The target is a protein with a tandem amino-acid binding ACT domain, from Candidatus Omnitrophota.

Target sequence: MSKAQLSKQILVTTNDKVGEFANVTTALSDAKVNLKGICAWGEEGKAHFALLADNSAAAKSALKNKGFQVAEEDVVTVMLEDKVGAAAAVAKKIKDAGINLDYVYGTVCGCAQTSAMLVISSKENAKVISVING

Starting binder: GSIDQLAVRATRTGDRETFYPAFFRLDDGSLSEVQKFRPSIEDLRILRREGDSAEFEVDIELGGRPFRLLFFEQRLSPDQYLIILVSVEELPS

Backbone model:
Amino acid sequence: MSKAQLSKQILVTTNDKVGEFANVTTALSDAKVNLKGICAWGEEGKAHFALLADNSAAAKSALKNKGFQVAEEDVVTVMLEDKVGAAAAVAKKIKDAGINLDYVYGTVCGCAQTSAMLVISSKENAKVISVING
Amino acid sequence: GSIDQLAVRATRTGDRETFYPAFFRLDDGSLSEVQKFRPSIEDLRILRREGDSAEFEVDIELGGRPFRLLFFEQRLSPDQYLIILVSVEELPS
Repeated sequence: MSKAQLSKQILVTTNDKVGEFANVTTALSDAKVNLKGICAWGEEGKAHFALLADNSAAAKSALKNKGFQVAEEDVVTVMLEDKVGAAAAVAKKIKDAGINLDYVYGTVCGCAQTSAMLVISSKENAKVISVING
Repeated sequence: GSIDQLAVRATRTGDRETFYPAFFRLDDGSLSEVQKFRPSIEDLRILRREGDSAEFEVDIELGGRPFRLLFFEQRLSPDQYLIILVSVEELPS
């Protein structure tokens, strides 16, 4: 049974330069911030890092202190326990509700038998949570 | 397992899907940077298709090591797809 919940995410936008992934992760490590998830992508010469930290305020401060452009937003996180069947069930619920999403990414958290985590950004996060949880 | 953590953002434009593996951590603790790739639809191995959904695989290299990614894809609207990373398996070298 998949559980959806609201989580804080940090967004970092920087120039798309070699080494920025290491710069971001080093800044967080120096501040002793643990990451529950990280995703990066490039768009129009920019690099974007989406970060789920155990201490969002500390993550934001550490990155700002290093000069990064930082924003904070609410996202929906979903733990998928039966990966194939749970993925299909969650996707169908979102489709049937007709909800538009801003972006989505997934992580496979690698401790054996650890569920995949789906991260959803939307303008209707509360509806997404209600639909997934039933 | 052989990969500890992998994050993927996937998008679809026409008949191409673009995958942005955010990072991965191997079971020896090493961490590799994000790599983008854009397989054509011919590079995807469709395992199952049912209406607006599909299960597919793609093989990639992360840090010089070959991996097989399994995805579930659901069309949400004419212009939007939800693509979920289901599993990762390291392939023999």

Every structure and outcome here is a computed prediction, with no affinity measured.

Binder D28, in a loop, has no lasting target contact, while strand residue Q80 touches target L101 and hydrogen-bonds to its backbone. Is D28A+Q80R predicted to gain or lose affinity?

Prediction: It gains affinity and becomes the running best. Neither new residue settles against the target, though binder L70 now meets target V84. The contacts offer no clear explanation.

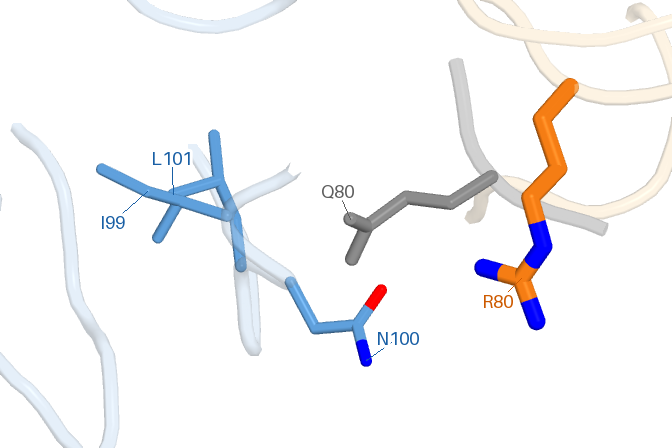
Q80R near target I99, N100 and L101, with the old side chain gray, the new one orange and the target blue. Throughout, dashed lines are the polar contacts of just the one model drawn; the discussion ignores those that don't recur across predictions.

Binder L31 rests on target F21 and T25, L85 on G106 and A116, and S87 on K83. Does L31F+L85W+S87L strengthen the modelled hold?

Prediction: No, it gets far weaker, with no reliable pose. All three side chains grow, so crowding is plausible.

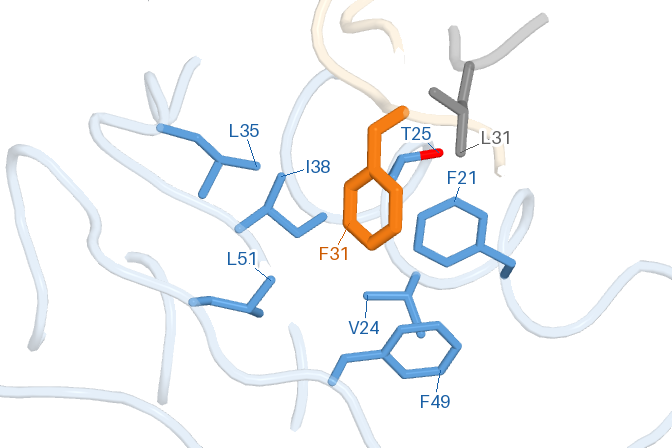
L31F, overlaid on the earlier pose, near target F21, T25 and L35.

Binder F24 lies against target F21, I38 and A40, and L70 against V84. Does F24I+L70E do anything to predicted binding?

Prediction: Yes, it weakens it sharply, leaving the placement uncertain. Losing an aromatic ring or putting a charge beside valine could each spoil a hydrophobic patch.

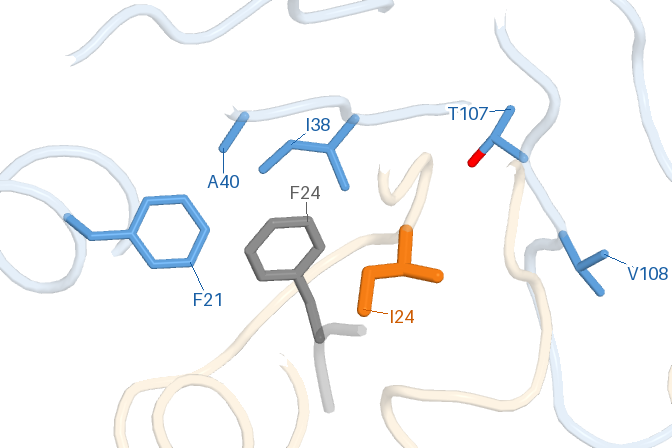
F24I, overlaid on the earlier pose, near target F21, I38 and A40.

Binder strand residue V34 touches F21 on a target helix. Would V34F raise or lower the computed affinity?

Prediction: It lowers it greatly, and no convincing complex forms. There is probably too little room for another ring beside target F21.

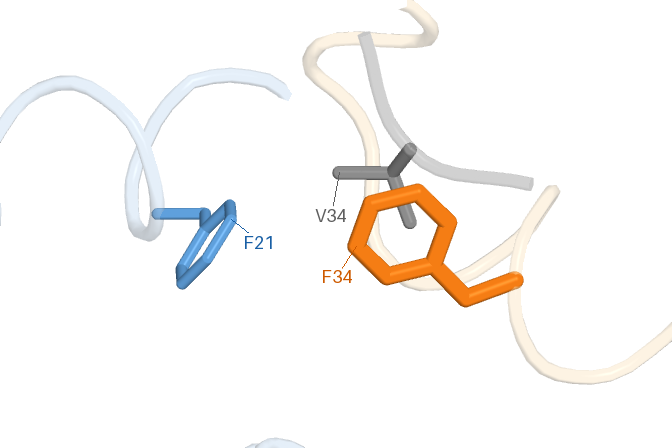
V34F, overlaid on the earlier pose, beside target F21.

Binder D4 pairs its backbone with target G110 and touches C111. Binder F72 covers the target's helical A87, A88 and A91, and L85 meets G106 and A116. Is D4S+F72L+L85F expected to tighten binding?

Prediction: No, binding is much weaker and the pose doubtful. Leucine may cover the alanines less well than a broad ring, though no mutation is tested alone.

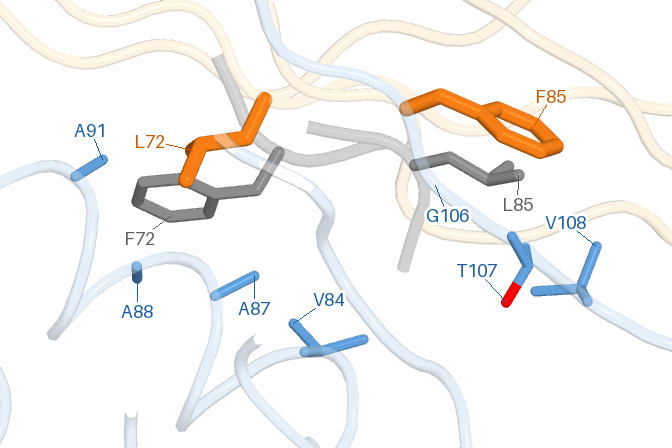
F72L and L85F with target A87, A88, A91, G106 and V108.

Binder L6, in the first strand, hydrogen-bonds backbone to backbone with target V108. Does L6I matter to predicted binding?

Prediction: Yes, it strengthens it, giving a new running best. The backbone bond stays, while binder Y20 reaches target G42 and V34 reaches A40. Beta-branched isoleucine favors strands and may steady the pairing.

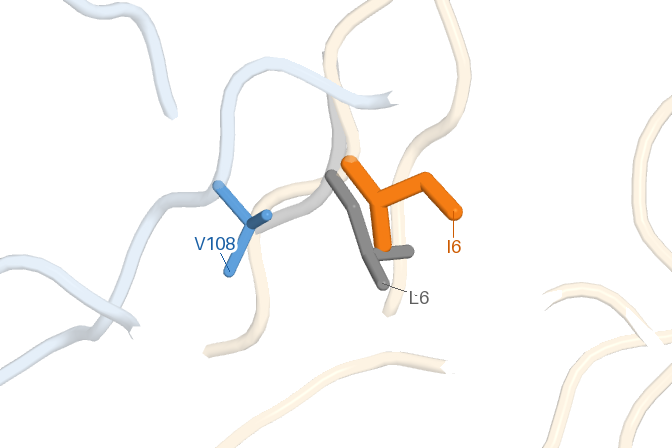
L6I beside target V108.

Binder D4 bonds to the backbone of target G110, and L85 sits over G106 and A116. Does D4R+L85M gain or lose modelled affinity?

Prediction: It loses a great deal, with no dependable pose. The charge reversal or the more flexible methionine could be responsible.

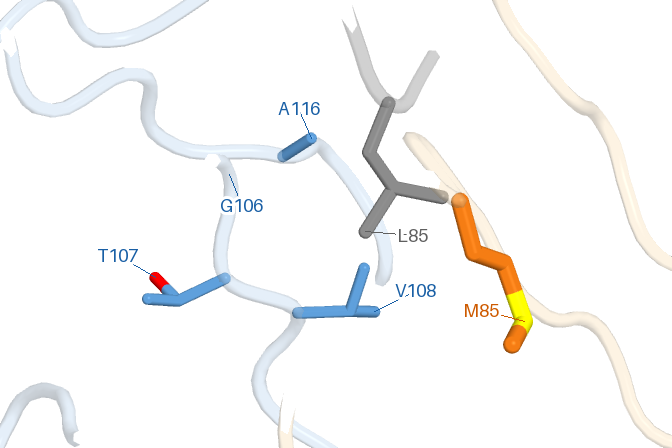
L85M near target G106, V108 and A116.

Binder Q5 hydrogen-bonds to the backbone of target K36, R9 touches W41 and forms a salt bridge with E43, and loop residue L26 meets L35. Does Q5D+R9L+L26F improve the predicted grip?

Prediction: No, it is far weaker, and the binder's position is unresolved. Leucine cannot keep the salt bridge, and aspartate cannot donate a hydrogen bond as glutamine does, so several losses may combine.

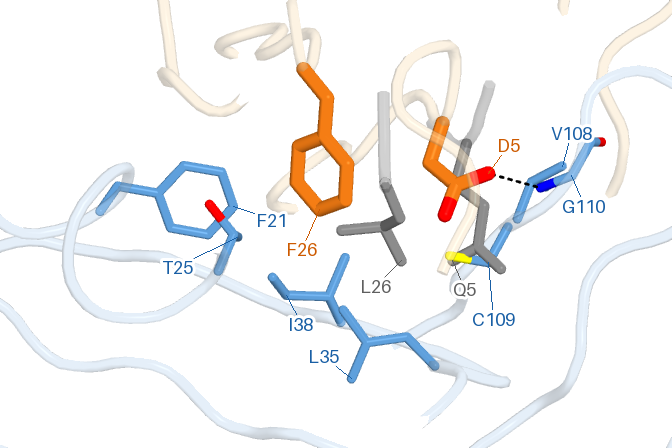
Q5D and L26F with target F21, L35, I38 and C109.

Binder A7 nestles against target C39 and T107, V8 pairs with the G106 backbone, and L85 touches G106 and A116. Does A7L+V8L+L85Q affect computed binding?

Prediction: Yes, it weakens it severely, and no pose is trustworthy. Larger side chains may disturb the strand pairing, while glutamine brings polarity to a hydrophobic spot.

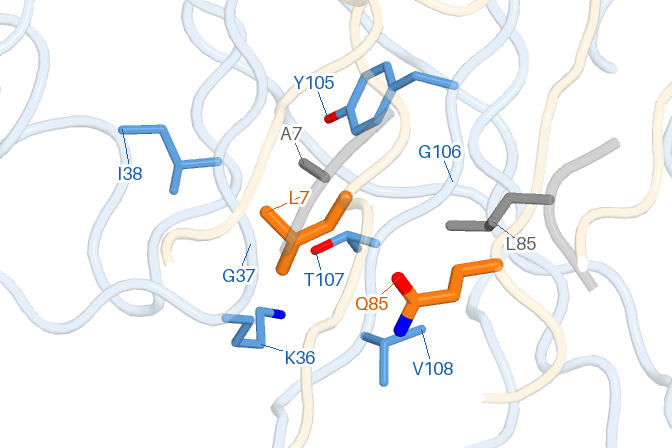
L85Q and A7L, overlaid on the earlier pose, near target I38, G106 and T107.

Binder E55 leans on target V84, while V88 touches V108 and shares a backbone bond with T114. Is affinity predicted to rise or fall with E55S+V88E?

Prediction: It falls steeply, without a credible pose. Serine may not reach target V84, and glutamate could be poorly suited to lying against V108.

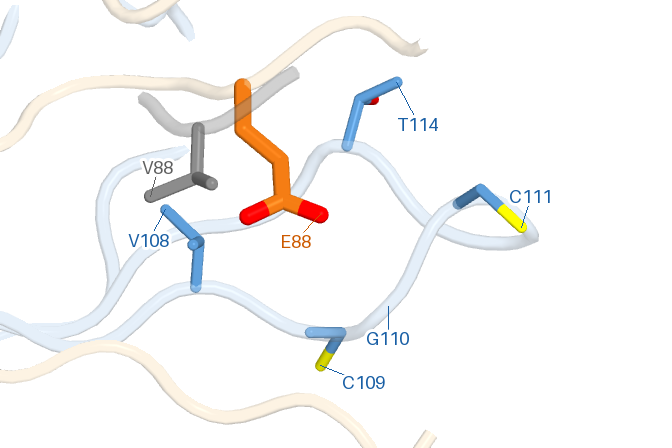
V88E near target V108, C111 and T114.

Binder strand residue A22 has no persistent contact, L85 lies on target G106 and A116, and V88 meets V108 and the T114 backbone. Does A22V+L85F+V88A strengthen the modelled hold?

Prediction: Yes, and it becomes the running best. Binder V22 reaches target C39 and A40. F85 extends onto target V108, which A88 releases while keeping its backbone bond. The ring may fill space the valine vacates, which could explain why L85F fares differently here than with D4S+F72L.

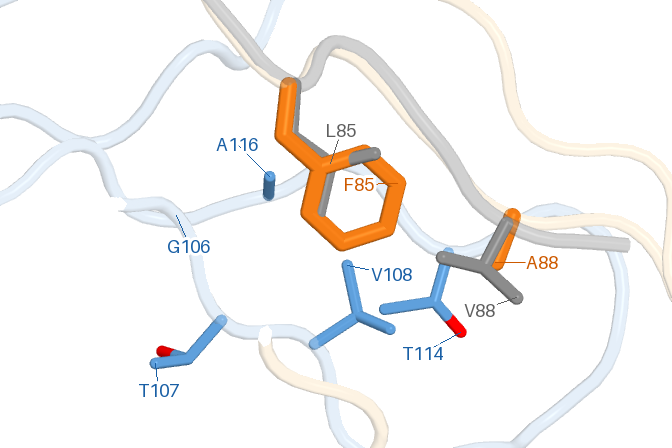
L85F and V88A with target G106, V108, T114 and A116.

Binder loop residue I3 grazes target C109, A7 meets C39 and T107, and V86 touches K83 and V84 while pairing with the A116 backbone. Does I3M+A7L+V86L change predicted binding?

Prediction: Yes, it weakens it greatly. Binder M3 settles on target C109 and L7 shifts toward I38, but the backbone bonds from binder 86 to target A116 and binder I6 to target V108 disappear. Added bulk may pry the strands apart.

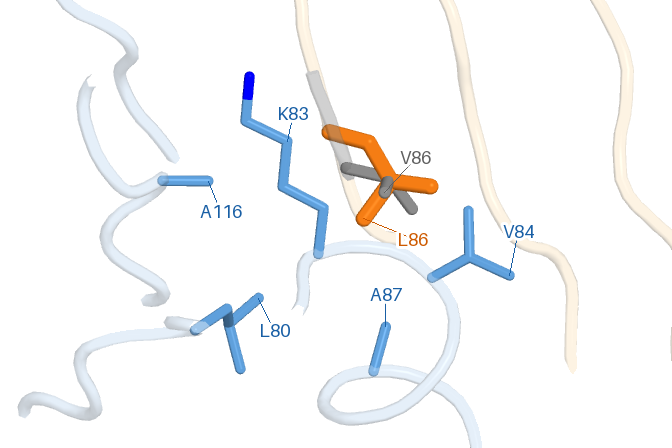
V86L near target K83, V84 and A116.

Binder Q5 now touches target G37 and bonds to the I38 backbone, A7 rests on C39 and T107, and L26 has no regular partner. Does Q5N+A7S+L26S gain or lose computed affinity?

Prediction: It gains, and takes over as the running best. Binder S7 hydrogen-bonds to target T107 and the I38 backbone, S26 pairs with the L35 backbone, and N5 moves to C109. These bonds may outweigh lost contacts with target W41, with serine supplying a hydroxyl at little cost in space.

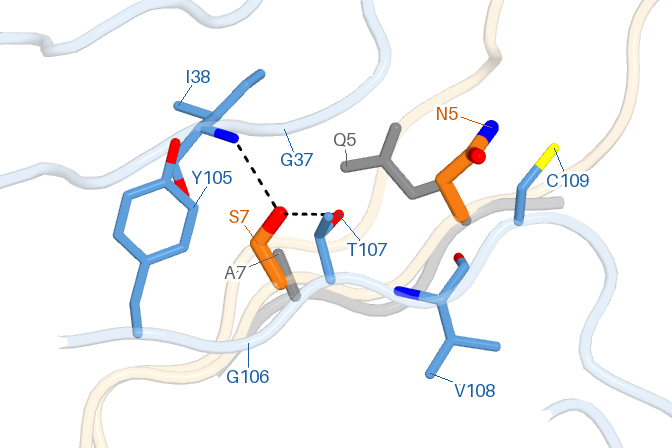
A7S and Q5N with target I38, Y105, T107 and C109.

Binder V8 pairs its backbone with target G106. Is V8F expected to strengthen binding?

Prediction: No, binding gets much weaker. The backbone bond survives, but binder I3 and N5 leave target C109, and S7 stops packing against I38. The bulky ring probably shifts the strand, despite new contacts from binder R9 to target W41 and Y105.

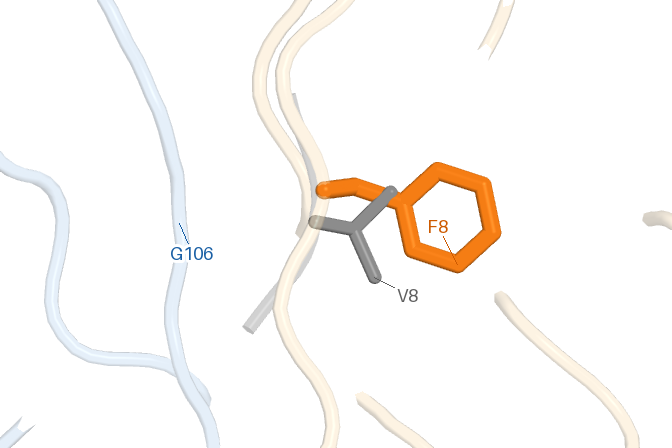
V8F beside target G106.

Along one binder strand, I83 brushes target V104, I84 contacts A87 and L118, and S87 meets K83. Does I83P+I84L+S87A do anything to modelled binding?

Prediction: Yes, it weakens it drastically, leaving no well-defined pose. Proline is the likeliest cause, since it lacks the backbone NH used in sheet bonding.

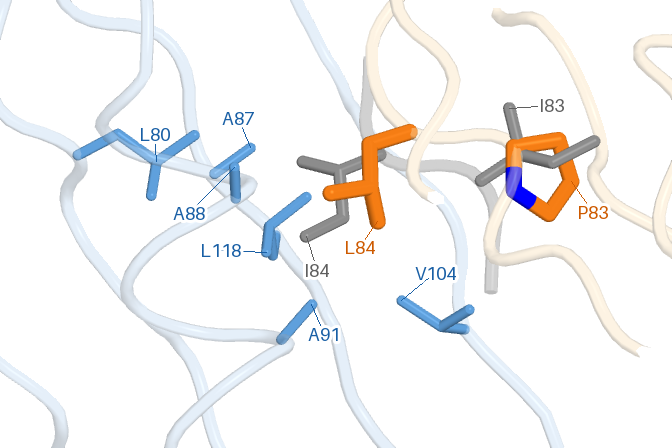
I84L and I83P near target A87, V104 and L118.

Binder L31 now has no sustained contact, V34 touches target F21, and S87 touches K83. Does L31V+V34S+S87A gain or lose predicted affinity?

Prediction: Neither; affinity is about the same, and the running best stands. Binder V31 stays clear of the target, S34 skims F21 and A40, and A87 keeps K83. These positions seem to tolerate smaller side chains.

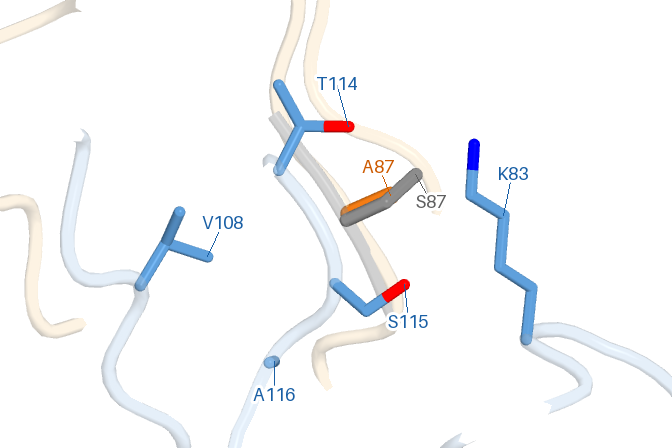
S87A near target K83, T114 and A116.

The best design overall carries Q5N+L6I+A7S+A22V+L26S+D28A+Q80R+L85F+V88A. It has a confidently modelled interface and is predicted to bind far better than the start.

Final binder: GSIDNISVRATRTGDRETFYPVFFRSDAGSLSEVQKFRPSIEDLRILRREGDSAEFEVDIELGGRPFRLLFFEQRLSPDRYLIIFVSAEELPS

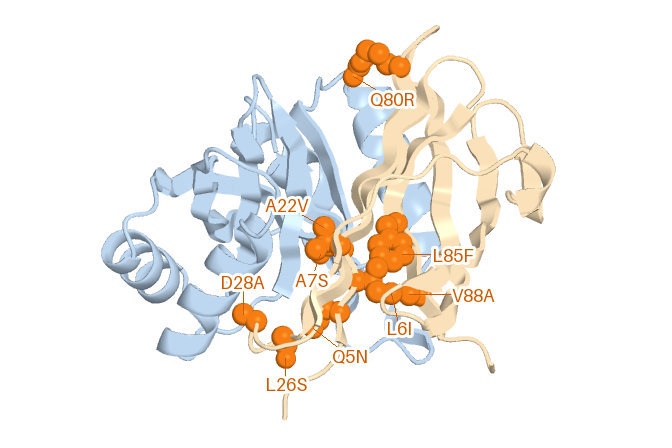
The final complex, with the target pale blue, the binder pale orange and mutated side chains as orange spheres.

The predictions favor a binder that pairs its strands with the target's backbone: binder 4, 6 and 8 with target G110, V108 and G106, and binder 86, 88 and 90 with target A116, T114 and C111. Compact side chains suit these strands, notably isoleucine at binder 6 and valine at 8 and 86. Serines at binder 7 and 26, introduced together, add hydrogen bonds to target I38, T107 and L35.

They also favor hydrophobic cover around that pairing. Binder F72, L82 and I84 meet the target helix bearing A87 and A91, L70 meets V84, and V22 and F24 lie against I38. Binder F85 covers target G106 and V108, with a small alanine alongside at binder 88.

The clearest things to avoid are phenylalanines at binder 8 and 34, each costly on its own. Leucine at binder 7, glutamate at 70 or 88 and proline at 83 also look unfavorable, though each is tested only alongside other mutations.